Designing a minibinder against the bacterial DNA-binding protein HU

A helical phenylalanine lay at the heart of this site on the bacterial DNA-binding protein HU, with nonpolar side chains around it and charged ones toward the rim. The starting binder was a 66-residue minibinder with three helices. All structures and changes in binding described here were computed, and none was checked by experiment.

Target sequence: MNKTEFINAVAEKSGLSKVDAKKAVEAFVETVSSELKEGGKVALLGFGSFSVAEKAARKGVNPKTKQPIEIPARKSVKFKAGAELTEIIK

Starting binder: TTKAETAKAFAKLTLKNISKRNPTKEAKKIAVAVAKIVFVLLSGDGGGDSEKAAEKIEKSLEKELS

Predicted structure:
């Protein structure tokens, strides 16, 4: 399901026009993105939560040259499904 | 503490996020649409009562934003 198909389905389920559903979907994504950028968490009770996990910097070596390399700290986006969402796929 | 309150809280957060890029009237309209979608999401079913409840959320949020 691509973005356009998703927006159309949202419009049908919510009773919004396709234009309004598109705006709402894009605003939803942008709001979640903004909160995660600031290190926040978005909890949507009954559905799930979005958060940022941090992965620490670590050391490695180039196996050819034996030179040390550093793998920098990085962040990843995590979604944790709530119980209601998990239940619907059983 | 309810699904309705969660939907409205997220919609207000959305309004804050988009207000600098949108005229106030359009930003409020988008936030109301977001509240409705989030409420449907949190309800977990497509029963007729969730459509009525979504309309209540829409009206309540419009009043709070006016």
């Amino acid at each position: 399901m691509n973005k356009t198909e998703f927006i159309n389905a949202v419009a049908e389920k919510s009773g919004l026009s396709k234009v309004d559903a598109k705006k709402a979907v894009e605003a939803f994504v942008e709001t979640v993105s903004s909160e995660l950028k600031e290190g926040g968490k978005v909890a949507l009770l009954g559905f799930g939560s979005f958060s940022v996990a941090e992965k620490a910097a670590r050391k490695g070596v180039n196996p050819k040259t034996k030179q040390p390399i550093e793998i920098p700290a990085r962040k990843s986006v995590k979604f944790k499904a709530g119980a209601e969402l998990t239940e619907i796929i059983k | 503490t309810t699904k309705a309150e969660t939907a409205k809280a997220f919609a207000k957060l959305t309004l804050k996020n988009i207000s600098k890029r949108n005229p106030t009237k359009e930003a409020k309209k988008i936030a109301v649409a977001v509240a409705k979608i989030v409420f449907v999401l949190l309800s977990g079913d497509g029963g007729g009562d969730s459509e009525k409840a979504a309309e209540k959320i829409e009206k309540s949020l419009e009043k709070e934003l006016s």

That phenylalanine, target F28, was met by F10 from binder helix 1 and V38 from helix 2. Binder L41 and L42 covered target F47 and L44, while binder K3, R21, E26 and K29 formed salt bridges with target E84, E30, K23 and D20, respectively. Each variant was made from the best design so far, called the template, and compared with it. All mutations were in the binder.

In the model, I18Y appeared to leave the binder far worse at binding HU. I18, on helix 1, had only grazed target A27 and E30, and with tyrosine there the binder could not be placed reliably. The ring may have been too bulky, though no dependable structure was available to show a clash.

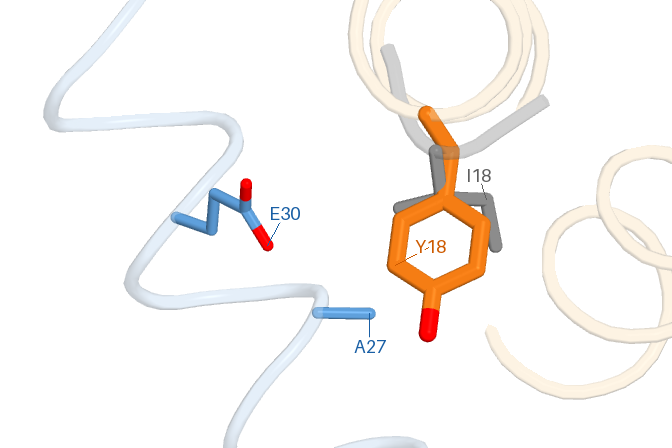
I18Y beside target A27 and E30, with the old side chain in gray, the new one in orange and target residues in blue. Each close-up shows one of several predicted models, with close polar atoms joined by dashes; the description keeps to bonds found in a majority of the models.

For predicted binding, T14A was beneficial, and this variant became the template. The helix 1 threonine had touched target A27 and T31 and formed a hydrogen bond with T31. Alanine kept only the packing against T31, but binder I18 now reached target A27, binder K36 met target L16, and binder I37 traded target L16 for A24. A small residue that favors helices may have let the surfaces settle together, outweighing the lost hydrogen bond.

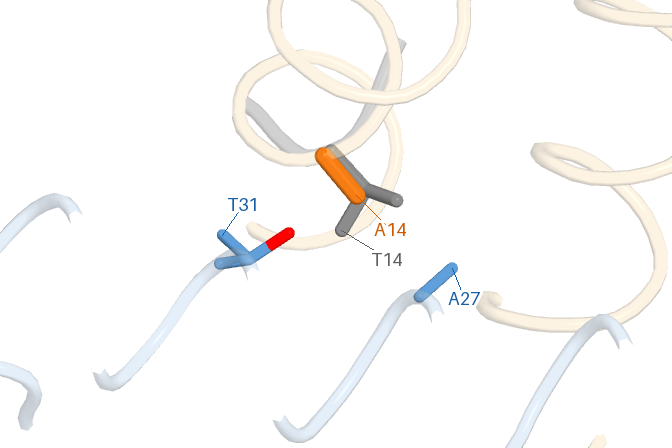
T14A with target A27 and T31.

According to the structural model, L42Y decreased binding, so it was set aside. Leucine on helix 2 had rested against target L44. Tyrosine also reached target L45 and F47 and hydrogen-bonded to the L45 backbone. Elsewhere, despite some gains, binder K36, I37 and L41 lost their contacts with target L16, V25 and F47, respectively. The rigid ring perhaps won its contacts by disturbing the rest of its helix.

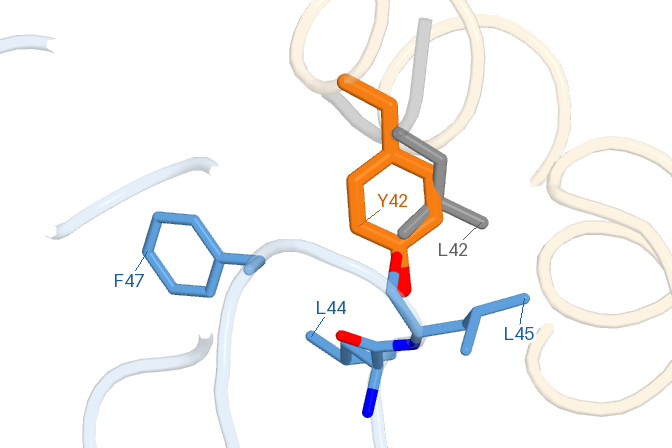
L42Y with target L44, L45 and F47.

Together, F10A, R21A and L42T were expected to lower affinity sharply, and the template stood. Binder F10 had nestled among target F28, T31, V32, V42 and L44, binder R21 had paired with target E30, and binder L42 had covered target L44. No credible complex was found for the variant. Removing so much nonpolar surface along with a salt bridge was a likely cause, but the blame could not be divided.

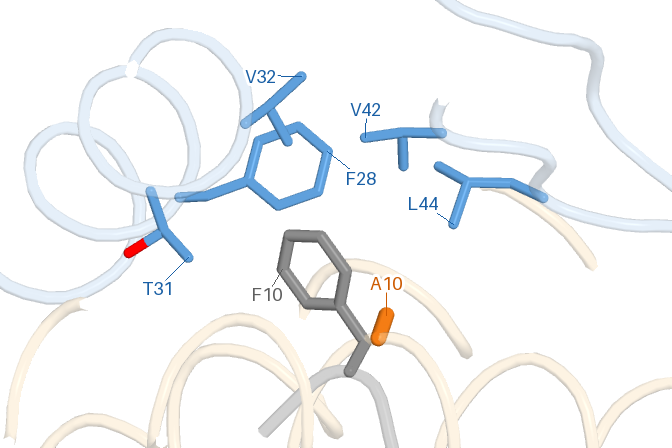
F10A with target F28, T31, V32, V42 and L44.

The variant carrying F10Q, L13R and E26R was, by prediction, probably a much worse binder and was dropped. It had no trustworthy placement on HU. Glutamine put a polar amide where the ring had been, arginine replaced a helix 1 leucine lying against target T31 and E35, and E26R reversed the helix 2 charge that had paired with target K23. Any of these could have hurt.

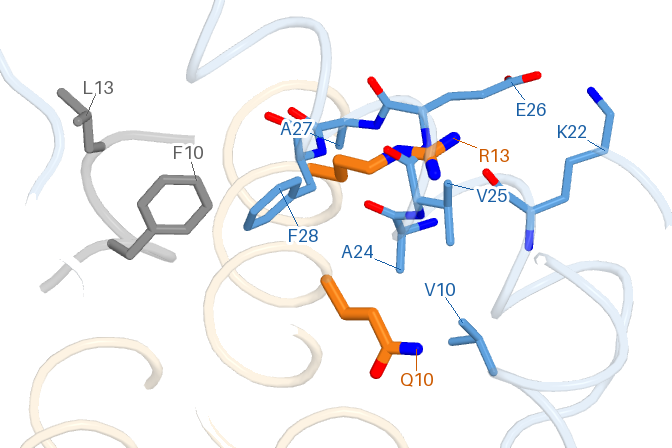
F10Q and L13R laid onto the earlier design's pose, with target residues including V10, A24, V25, A27 and F28.

With V40L in place, the modelled binder engaged HU better than the template did and took over from it. Both side chains, on helix 2, touched target S14. In the variant, binder K36 also lay against S14 and hydrogen-bonded to its backbone, while binder F10 lost target L44 and binder N17 lost its hydrogen bond to target S34. The longer leucine may have seated helix 2 more snugly at this edge.

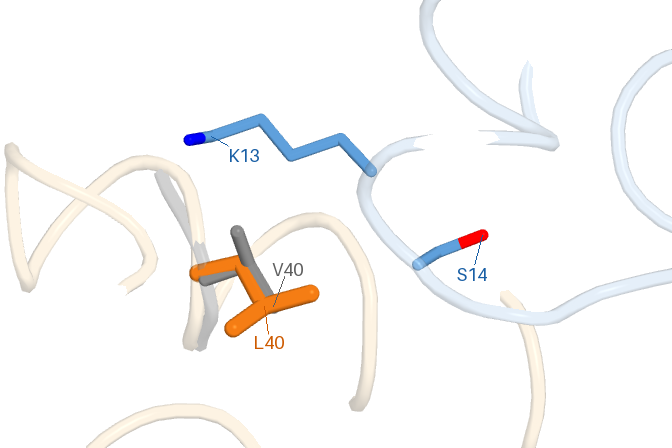
V40L with target K13 and S14.

In the model, K29R, L42M and E51F appeared to make the binder far better, and all three were carried forward. On helix 2, arginine preserved the salt bridge to target D20, although it approached the like charge of target K23. Flexible methionine kept target L44 and added L45, which binder K3 now touched too. On helix 3, a glutamate that had scarcely reached target K13 became a phenylalanine resting on target S14. Wider nonpolar coverage plausibly helped, but no single mutation could be credited.

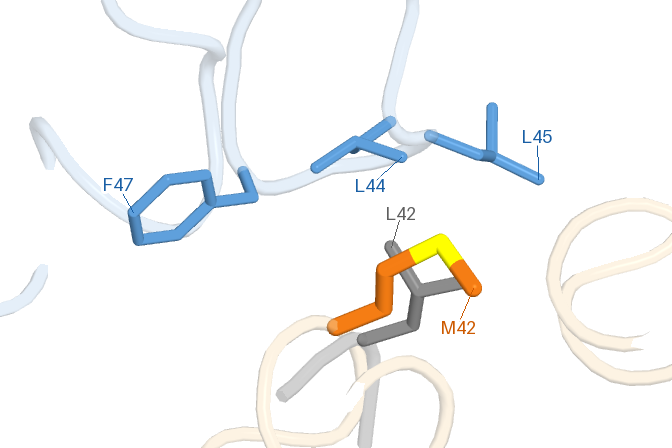
L42M with target L44, L45 and F47.

For computed binding, I30D was harmful, and isoleucine stayed. Both residues lay against target K23 from helix 2, but aspartate brought a negative charge close to target D20. Repulsion, together with the loss of nonpolar surface against the lysine's hydrocarbon stem, probably outweighed any attraction to its charged tip.

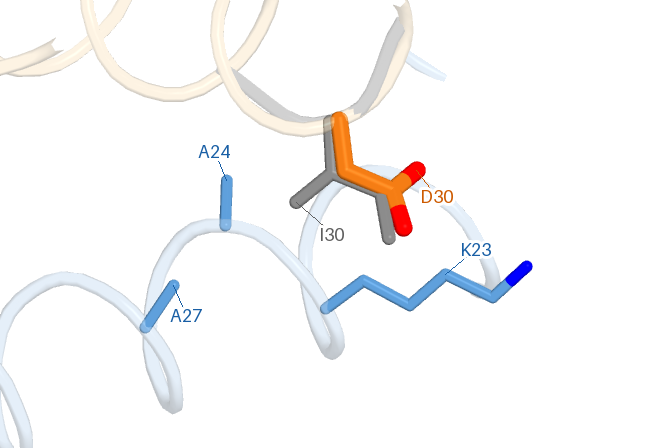
I30D with target K23, A24 and A27.

According to the structural model, A14N greatly decreased binding and was rejected. Alanine had sat against target T31, whereas the asparagine variant yielded no reliable complex. Asparagine is a poor helix former, and its amide is costly to bury without partners, so either property might have mattered here.

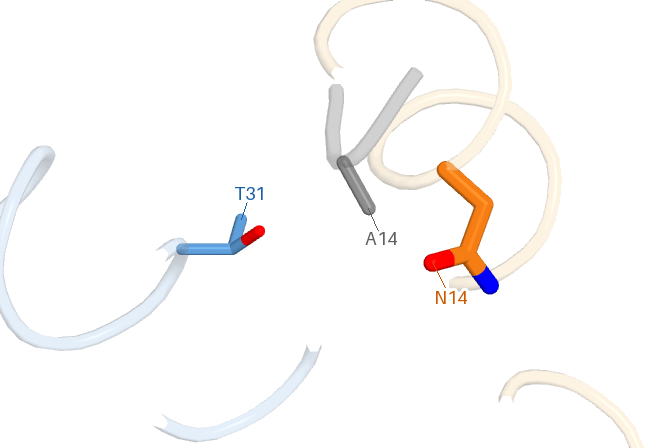
A14N laid onto the earlier design's pose, with target T31.

The combination of I37V, G46S and S60D was expected to lower affinity and was not kept. From helix 2, I37 had spanned target V10, A24 and V25, while valine, one carbon smaller, reached only V10. Binder K36, L41 and F51 also lost packing contacts. Binder positions 46, in a loop, and 60, on helix 3, had no lasting contact with HU before or after. This made the valine the likeliest cause, though the other mutations might have affected the binder's fold.

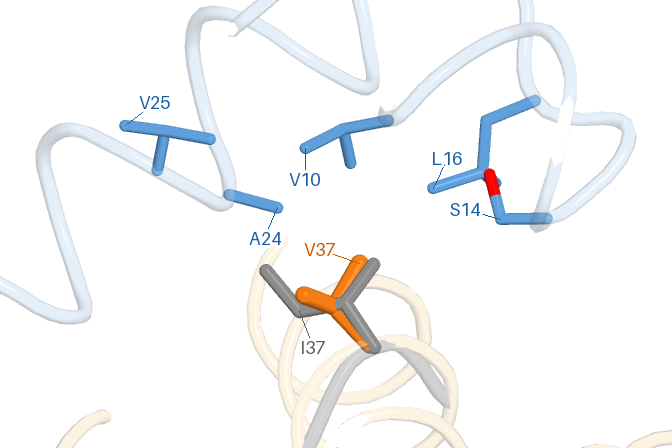
I37V with target V10, S14, L16, A24 and V25.

The prediction for A4E, T6S and F51R was that they probably made a worse binder, so the template remained. On helix 1, position 4 stayed clear of HU, while serine at position 6 gave up threonine's contact with target L44 and merely brushed L45. Arginine at binder position 51 lost the ring's contact with target S14 and found no steady partner. Thinner packing at both places may have explained the decline.

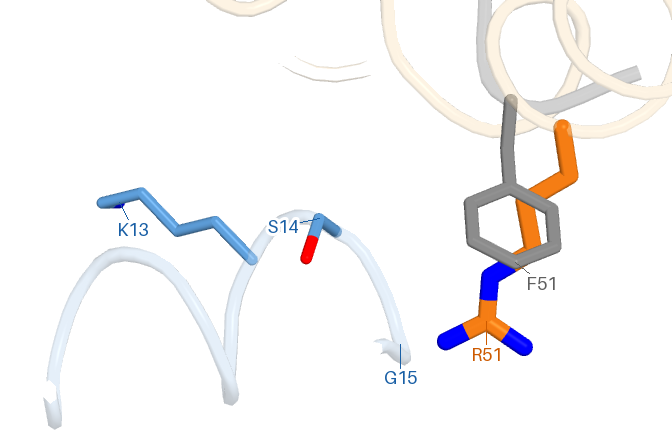
F51R with target K13, S14 and G15.

With L13Q, A14Y and K36T in place, HU was predicted to be engaged less well than by the template, which was retained. Glutamine kept target T31 but lost E35, and tyrosine leaned on target A27 instead of T31. Threonine lost both the lysine's hydrogen bond to the target S14 backbone and its contact with target L16. Binder V34 and L41 gained contacts as N17 and I18 lost them. The complex thus accommodated a large residue at binder position 14, although its individual cost was unknown.

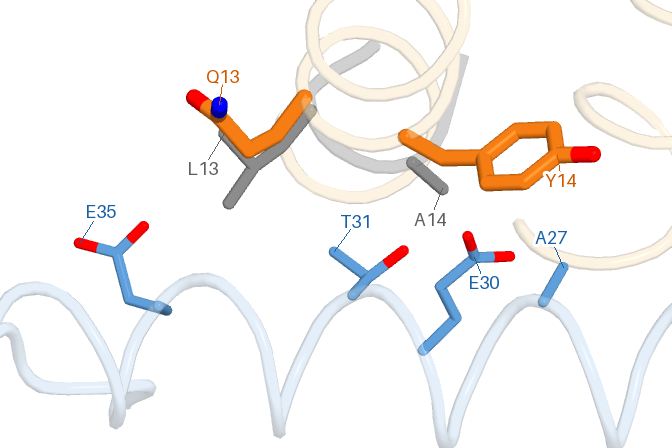
L13Q and A14Y with target A27, E30, T31 and E35.

In the model, I18L appeared to leave binding about the same, and the template did not change. Leucine touched target A27 as isoleucine had. Binder N17 lost its contact with target E30 and its hydrogen bond to target T31, with little apparent cost. Position 18 seemed to accept a similar aliphatic residue much more readily than tyrosine.

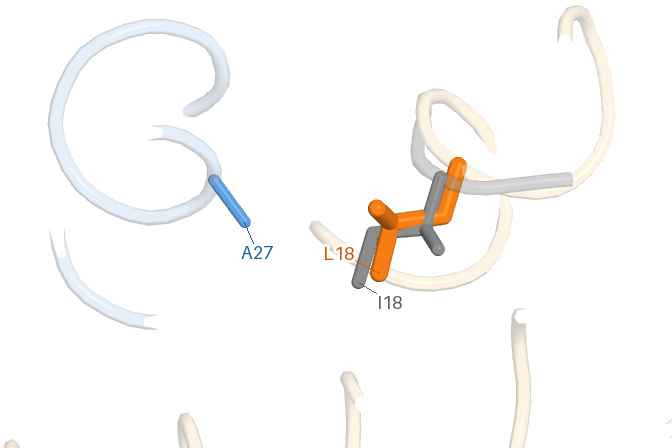
I18L with target A27.

K3I, R29Y and L41Y were together expected to lower affinity steeply and were discarded. The variant could not be positioned with confidence. It lacked the positive charges that had paired with target E84 and D20, and it placed a larger, hydroxyl-bearing ring where binder L41 had fitted against target F28 and F47. Lost salt bridges and crowding were both plausible causes.

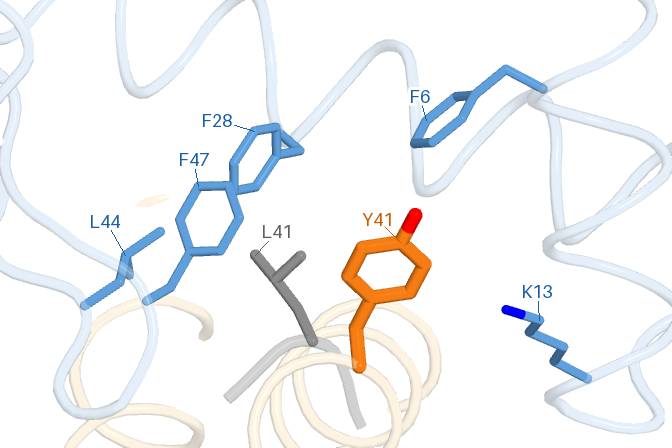
L41Y with target F6, K13, F28, L44 and F47.

By computation, N17H, M42L and F51R probably gave a much worse binder, and none was adopted. On helix 1, asparagine had touched target E30 and hydrogen-bonded to T31, whereas histidine touched target T31 and S34 and bonded to E35. Arginine bonded to the backbone of target E12 and K13 in place of the ring's contact with S14. Binder positions 42 and 3 both lost target L45, and binder L41 lost target F28, although binder F10 regained target L44. The new hydrogen bonds apparently did not repay the lost packing.

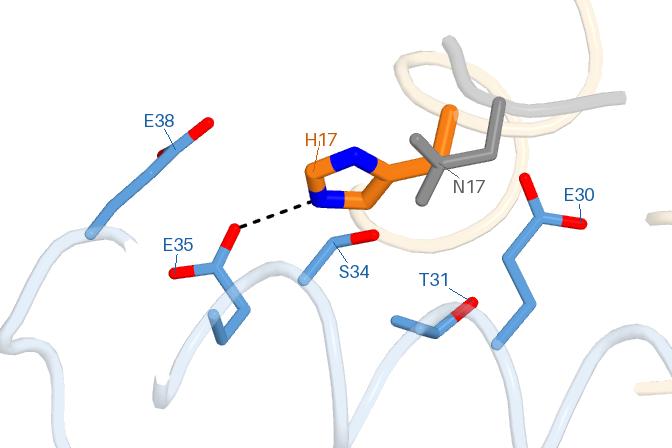
N17H with target E30, T31, S34, E35 and E38.

With N17T, R21K and I37E in place, modelled engagement of HU was far worse than with the template, which was kept. No convincing bound arrangement emerged. Threonine and lysine preserved the polarity and charge that had faced target T31 and E30, but glutamate introduced a charge where isoleucine had met target V10, A24 and V25. The cost of burying that charge was the most natural explanation, though it was not tested alone.

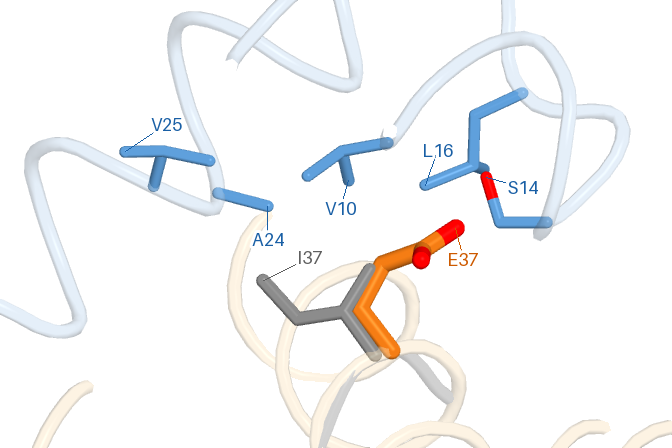
I37E laid onto the earlier design's pose, with target V10, S14, L16, A24 and V25.

The best design overall carried T14A, K29R, V40L, L42M and E51F. It was predicted to bind far better than the starting binder, and its interface was modelled with confidence.

Final binder: TTKAETAKAFAKLALKNISKRNPTKEAKRIAVAVAKIVFLLMSGDGGGDSFKAAEKIEKSLEKELS

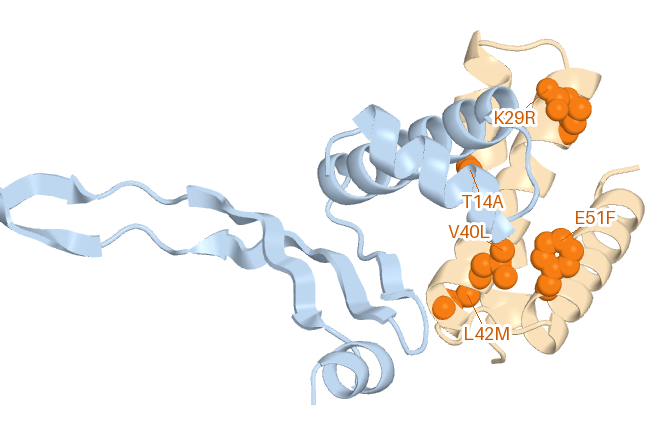
The final complex, with the target in pale blue, the binder in pale orange and side chains that differ from the start as orange spheres.

The predictions favored a binder with a nonpolar center: an aromatic F10 against target F28, T31, V32 and V42, a full-sized aliphatic I37 against target V10, A24 and V25, and L41 against target F28 and F47. Support for these came from contacts and combined mutations. Single mutations favored alanine at binder position 14, isoleucine or leucine at 18, isoleucine over aspartate at 30 and leucine at 40. Binder M42, over target L44 and L45, and binder F51, over target S14, were favored as a group with R29. At the rim, the best design kept positive side chains facing target E84, E30 and D20, a negative one facing target K23, and binder K36 bonded to the target S14 backbone.

The predictions disfavored tyrosine at binder positions 18 and 42, asparagine at 14, an acid near target D20, and combinations that shrank the central nonpolar residues or made them polar. Extra hydrogen bonds did not improve predicted binding when they came at the expense of close packing.